Biochemist: How can a nanobody grip a helical surface where charged side chains lie among leucines, methionine and tyrosines? Our target is a DUF6074 family protein from an unclassified Mesorhizobium.

The target sequence: MCIPLYRQRRIVSVVAEALSSKDGEHANRFLRQTARNLLRQLVASGVAVETAEEEVRMLLYVVLGEMQRNSVGGRK

The starting nanobody: QLQLVESGGGLVQAGGSLRLSCTASGSTDSMGWFRQGPGKEREFVAYINTKTGSTYYADSVKGRFTISRDNAKNTLYLQMNSLKSEDTAVYYCAAMGSIEDFWAVWGKGTRVTVSS

Predicted structure:
């Protein structure tokens, strides 16, 4: 809670590793589902909705940068 | 289909300044910049939440780079001051949609070369 999700390297790494086994369409669905689940968990734990949304957005943004690392063949 | 068009890259001497632009063809929820230097992995540079105006920067550029957005024009800016040779990279604009209907797109990139 004190440290934003996007700065928690373990969480970023777990999401990025899960993406390494997925292609473009599956990766987008995974990210959408992950975002919904994290938002629900944060709100259920008492985080204000606006704060939870910002944390999830920033996490997705940081993970987006990691997706280019996982492209097969090094070109997309 | 959202498209991003970057511009403003070029050759500049160390200590100089450049302003990058990125125009989106439609509405976004957040935007930002990444960069990829020669032989390096792509790295986060700056982010802006288009609704709240909240900004975040990589430590390596904080105090030197400023991200801003003109929401009426769907245009993102990156003002780069006090440029260093290590800022040499292809700079990519990125945009994301809402959490509920997630999408993400990248621009083709604009090249920045900082010479001494």
């Amino acid at each position: 809670m004190c440290i934003p999700l996007y700065r928690q390297r373990r969480i970023v790494s777990v999401v990025a590793e899960a993406l390494s086994s997925k292609d473009g369409e599956h990766a987008n669905r995974f990210l959408r589902q992950t975002a919904r689940n994290l938002l629900r968990q944060l709100v259920a734990s008492g985080v204000a909705v606006e704060t939870a949304e910002e944390e999830v957005r920033m996490l997705l943004y940081v993970v987006l940068g990691e997706m280019q690392r996982n492209s097969v063949g090094g070109r997309k | 289909q959202l498209q991003l068009v970057e511009s403003g890259g070029g050759l500049v001497q160390a200590g100089g300044s450049l302003r990058l632009s990125c125009t989106a063809s439609g509405s976004t929820d957040s935007m930002g910049w990444f960069r990829q230097g020669p032989g390096k992995e792509r790295e986060f540079v700056a982010y802006i939440n288009t609704k709240t105006g909240s900004t975040y920067y990589a430590d390596s550029v904080k105090g030197r780079f400023t991200i801003s957005r003109d929401n009426a024009k769907n245009t993102l800016y990156l003002q780069m001051n006090s440029l260093k040779s290590e800022d040499t990279a292809v700079y990519y604009c990125a945009a994301m949609g809402s959490i509920e209907d997630f999408w993400a797109v990248w621009g083709k990139g604009t090249r920045v070369t900082v010479s001494s």

Structural biologist: It must cover nonpolar groups without stranding charges. All structures and outcomes here are computed predictions, judged at the interface, rather than measurements. Numbering runs sequentially along each chain, without an antibody scheme, and mutations are always the binder's.

Biochemist: What does D29S+A94L+F102D do?

Structural biologist: It is expected to hurt. Binder Asp29 originally forms a salt bridge with target Arg57, and Phe102 lies against target Leu31, Arg32 and Leu60. The variant has no reliable placement, but a carboxylate probably suits those leucines poorly.

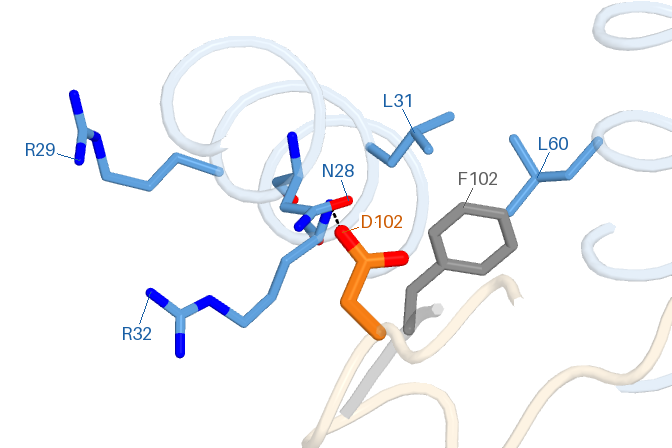
F102D near target Leu31, Arg32 and Leu60, with the old side chain gray, the new one orange and target residues blue. The close-ups each come from a single predicted structure, whose polar contacts are dashed; the text goes by what most predictions agree on, which may be fewer bonds.

Biochemist: And G32K+Y47R?

Structural biologist: This pair is also expected to hurt. Binder Gly32 grazes target Tyr61, while Tyr47 covers target Met58 and Tyr61. Long cations may fit badly there, though the new arrangement is uncertain.

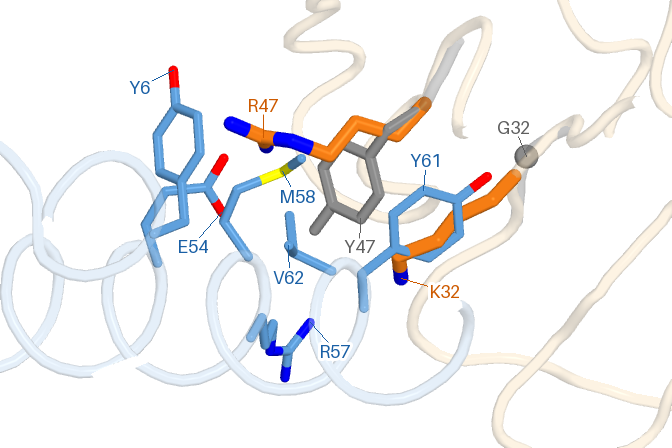
G32K+Y47R overlaid on the earlier pose, near target Met58 and Tyr61.

Biochemist: What about G97L+E100L?

Structural biologist: Expect it to hurt. It removes binder Glu100's negative charge from beside target Glu53 and enlarges Gly97, which has no steady partner. Without a dependable pose, the contacts leave this unexplained.

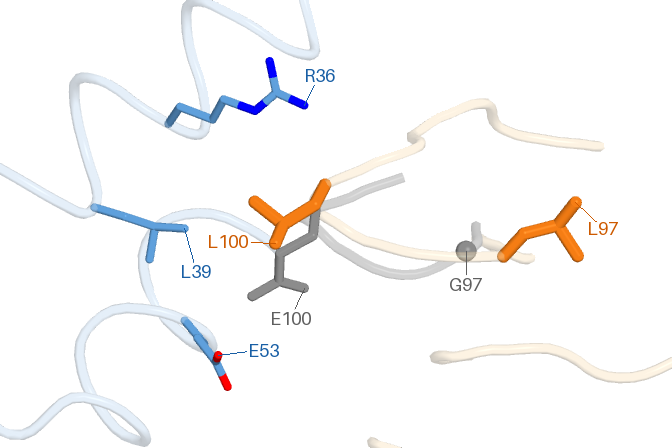
G97L+E100L beside target Arg36, Leu39 and Glu53.

Biochemist: How does I99L+F102Y+M104 in place of alanine, that is, I99L+F102Y+A104M, fare?

Structural biologist: It is expected to help, and becomes the parent sequence, the baseline for further mutations. Leu99 keeps only target Arg57 from isoleucine's broader patch. Tyr102 leaves target Arg32 and Leu60, lies against Asn28, Leu31 and Leu64, and hydrogen-bonds to the target's Gly24 backbone. Met104 adds target Tyr61 to alanine's contact with Leu64. Longer reach and the new bond may both contribute.

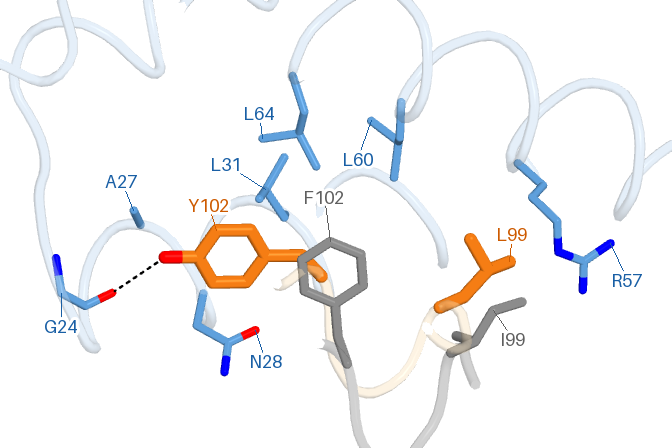
I99L+F102Y near target Gly24, Leu31 and Arg57, with the old binder overlaid on the new pose.

Biochemist: What happens with S30Y+Y56N?

Structural biologist: It is expected to hurt badly. Binder Ser30 only skims target Arg57 and Tyr61, but Tyr56 rests on target Tyr6, Glu54 and Met58. No trustworthy pose emerges; asparagine plausibly cannot cover what the ring does.

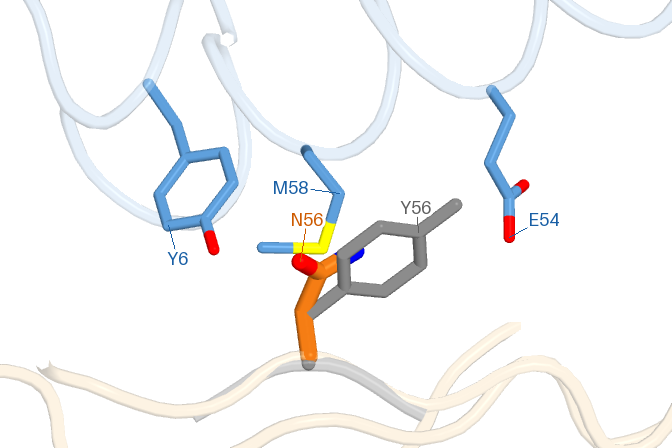
Y56N overlaid on the earlier pose, beside target Tyr6, Glu54 and Met58.

Biochemist: And Y47T+L99P?

Structural biologist: This too is expected to hurt greatly. Binder Tyr47 spans target Glu54, Arg57, Met58 and Tyr61, and Leu99 meets that same arginine. The variant's placement is unresolved, but threonine may leave a gap and proline may distort the loop.

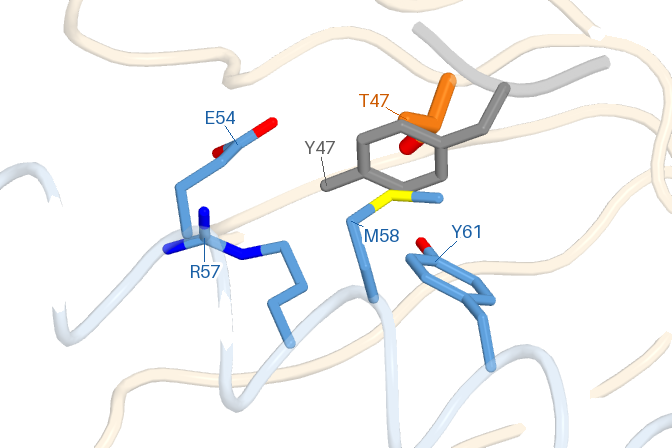
Y47T beside target Glu54, Arg57, Met58 and Tyr61.

Biochemist: What about D29Q+D101N?

Structural biologist: These mutations are expected to help, and both enter the parent sequence. Binder Asp29 by now lacks a steady partner, whereas Gln29 leans on target Arg57. Asn101 turns a glancing contact with target Asn28 into a hydrogen bond. Neutral amides may be easier to bury than carboxylates.

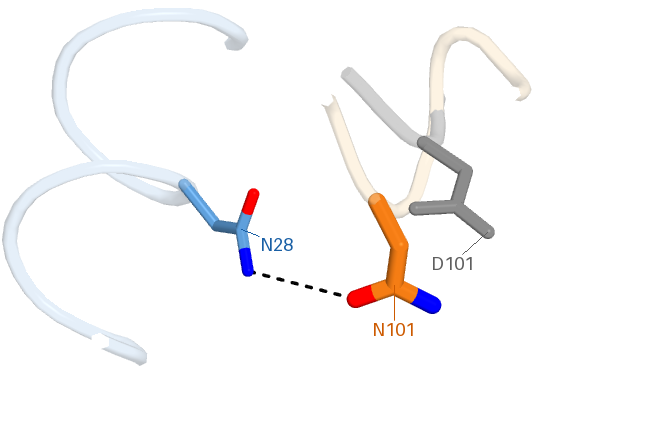
D101N beside target Asn28.

Biochemist: How about T50V+G97V+E100L+W103E?

Structural biologist: The set is expected to help, giving a new parent sequence. Position 100 moves its backbone hydrogen bond from target Arg32 to Arg36. Positions 50 and 97 still lack steady contacts, and Glu103 gives up tryptophan's contact with target Arg75. The benefit may be indirect: the binder shifts, gaining hydrogen bonds from Gln29 to target Arg57 and from Ser30 to target Tyr61.

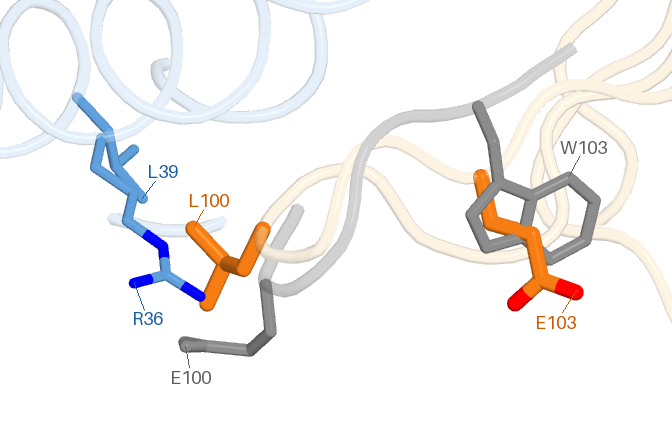
E100L+W103E with target Arg36 and Leu39, the old binder overlaid on the new pose.

Biochemist: What does Q29D+Y102F do?

Structural biologist: It is expected to hurt. Asp29 loses glutamine's hydrogen bond to target Arg57, despite its complementary charge. Phe102 keeps tyrosine's partners and adds target Leu64, but binder Leu99 leaves target Ala35. Either loss could matter.

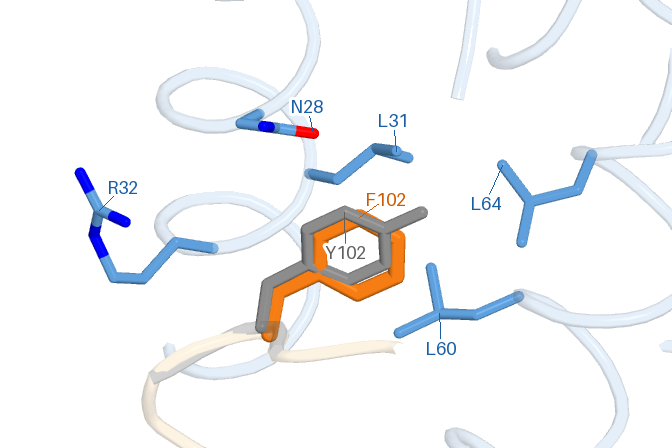
Y102F among target Asn28, Leu31, Arg32, Leu60 and Leu64.

Biochemist: And S30P+Y47F+L99Y+M104F?

Structural biologist: Expect this to hurt severely. It strips hydroxyls from binder Ser30 and Tyr47, which hydrogen-bond to target Tyr61 and Glu54 respectively. Rings may also crowd Leu99's place near target Val56 and Met104's near target Leu64, though no reliable pose shows this.

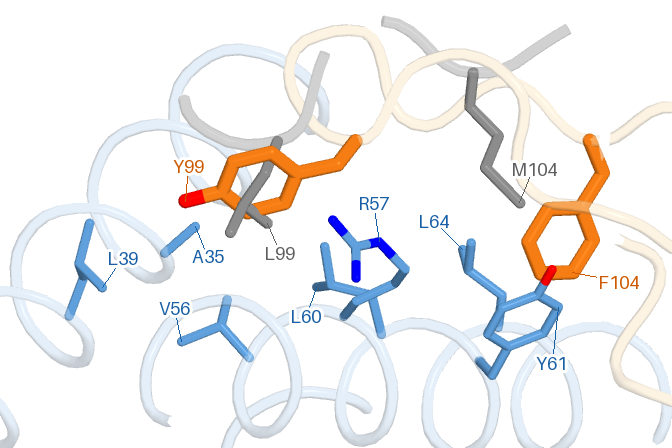
L99Y+M104F near target Ala35, Val56, Tyr61 and Leu64.

Biochemist: What of G32P+Y47M+L99A+Y102G?

Structural biologist: Together they are expected to hurt. In a shifted pose, Pro32 meets target Tyr61, and Met47 retains nonpolar contacts but lacks tyrosine's hydrogen bond to target Glu54. Ala99 loses target Ala35, and Gly102 merely brushes target Leu31. Those losses seem to outweigh the gains.

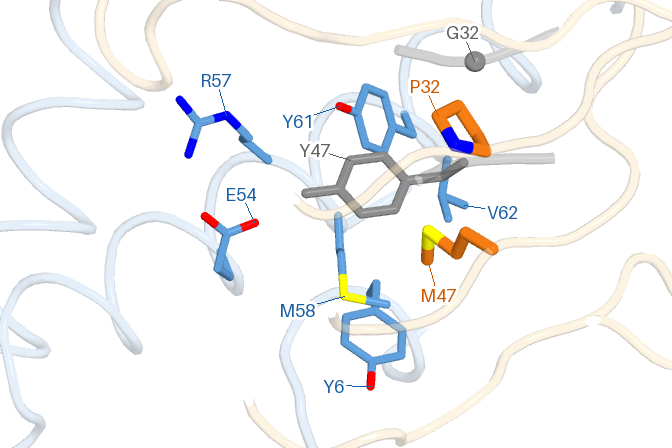
G32P+Y47M near target Glu54, Met58 and Tyr61.

Biochemist: How does N101D+Y102I fare?

Structural biologist: It is expected to hurt considerably. Asp101 loses asparagine's hydrogen bond to target Arg36, and Ile102 keeps only target Leu31 from the ring's patch. Binder Gln29 and Ser30 also lose hydrogen bonds, suggesting that the disturbance spreads.

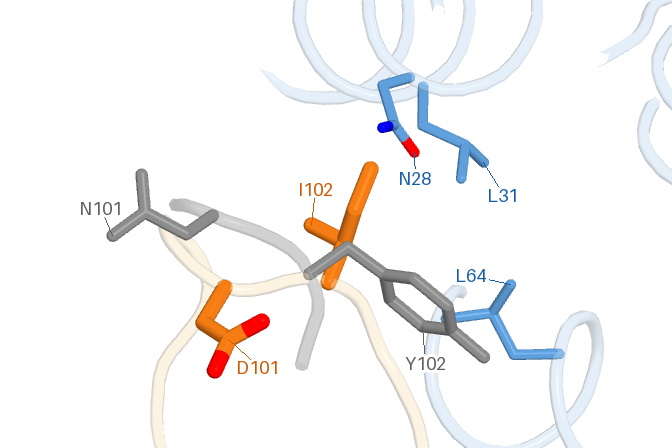
N101D+Y102I near target Asn28, Leu31 and Leu64, with the old binder overlaid on the new pose.

Biochemist: And M31W+A94M+N101A+M104V?

Structural biologist: This variant is expected to hurt a great deal. Trp31 preserves a backbone hydrogen bond with target Tyr61, and Met94 contacts that ring more fully. However, Ala101 loses the bond to target Arg36, and Val104, probably too short, loses target Tyr61 and Leu64.

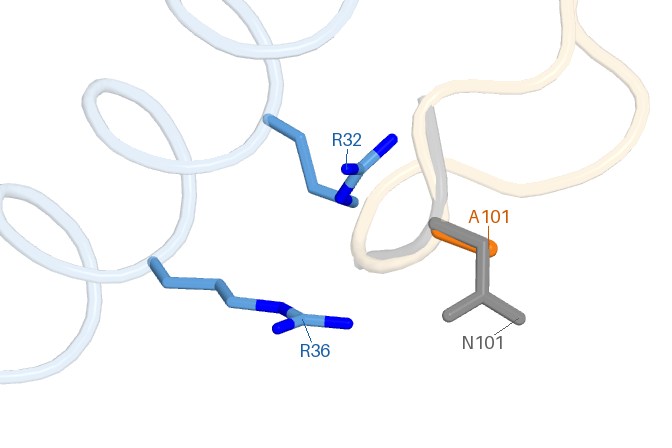
N101A beside target Arg32 and Arg36.

Biochemist: What about S54R+M96L+L100M?

Structural biologist: Expect it to hurt. Binder position 54 stays peripheral. Leu96 touches target Tyr61 but loses methionine's backbone bond to it and its reach to target Arg57 and Leu60; perhaps an unbranched chain fits better. The pose shifts, and Met100's backbone bond goes to target Arg32 instead of Arg36.

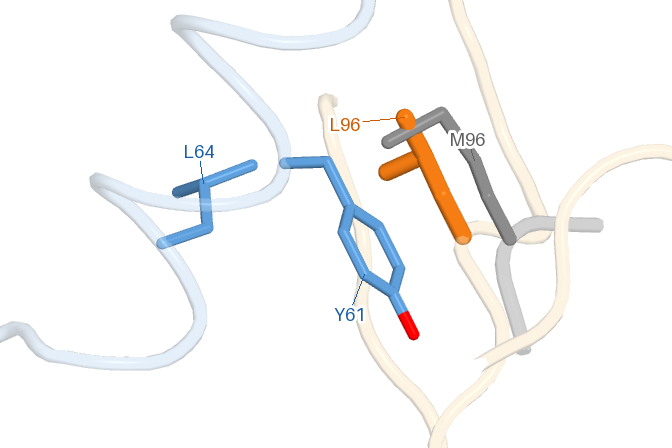
M96L near target Tyr61 and Leu64, with the old binder overlaid on the new pose.

Biochemist: What happens with Q29K+S54E+Y56R+L100F?

Structural biologist: It is expected to hurt sharply. Arg56 gains a salt bridge with target Glu55, but the binder's new Glu54 sits near the target's own Glu54, probably repelling it. As the binder moves, positions 29 and 100 lose their hydrogen bonds to target Arg57 and Arg36.

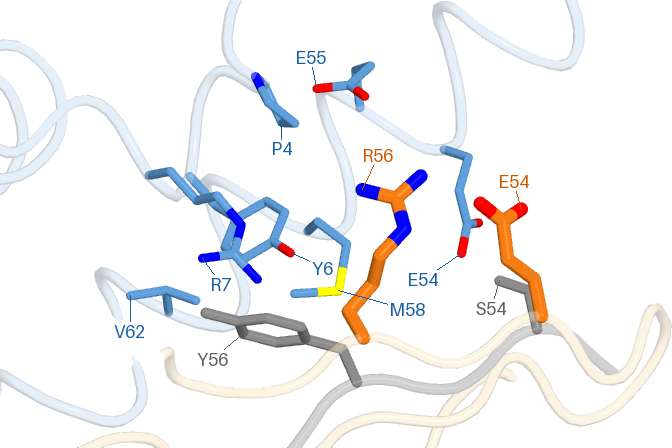
S54E+Y56R near target Tyr6, Glu54, Glu55 and Met58.

Biochemist: And G32A+Y102F?

Structural biologist: The pair is expected to hurt. Ala32 contacts target Tyr61 more fully than glycine, while Phe102 trades target Asn28 for Leu64. Binder Leu99 loses target Ala35, as in the other Y102F variant. Tyrosine may help seat this loop, though neither variant isolates it.

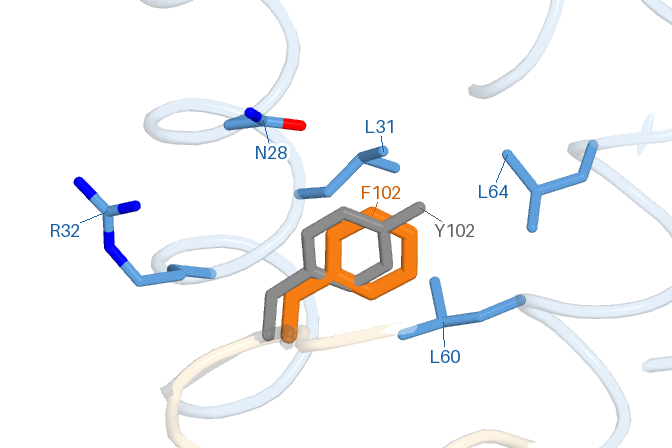
Y102F beside target Asn28, Leu31, Arg32, Leu60 and Leu64.

Biochemist: Where does that leave the design?

Structural biologist: The best carries D29Q+T50V+G97V+I99L+E100L+D101N+F102Y+W103E+A104M. Together these are expected to help greatly relative to the start, with moderate confidence in the predicted interface.

Its sequence: QLQLVESGGGLVQAGGSLRLSCTASGSTQSMGWFRQGPGKEREFVAYINVKTGSTYYADSVKGRFTISRDNAKNTLYLQMNSLKSEDTAVYYCAAMVSLLNYEMVWGKGTRVTVSS

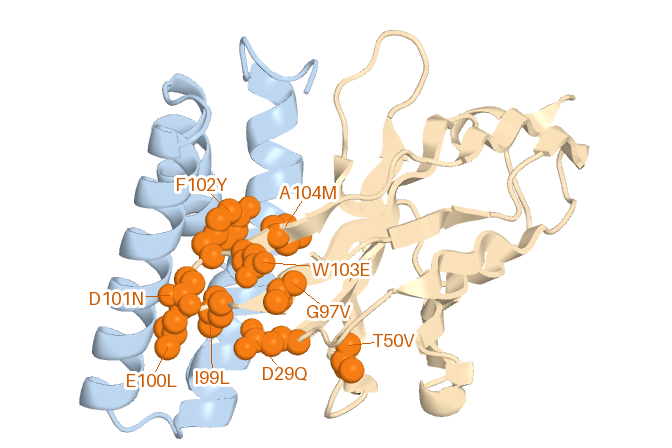
The final complex, with the target pale blue, the binder pale orange and side chains that differ from the start as orange spheres.

Biochemist: So what does this target want?

Structural biologist: The predictions favor surrounding target Tyr61 with binder rings at Phe34, Phe44 and Tyr47, flexible methionines at 96 and 104, and a hydrogen-bonding Ser30. On the flanks, they favor Tyr56 against target Tyr6 and Met58, aliphatic Leu99 against target Ala35 and Val56, and Tyr102 against target Leu31 and Leu60. For target Arg57 and Arg36, they prefer neutral amides at binder positions 29 and 101.

They disfavor shrinking the packing residues, replacing those tyrosines, placing an acid beside target Glu54, and assuming that an arginine needs an aspartate partner. Because every variant combines mutations, each single-position preference remains an inference.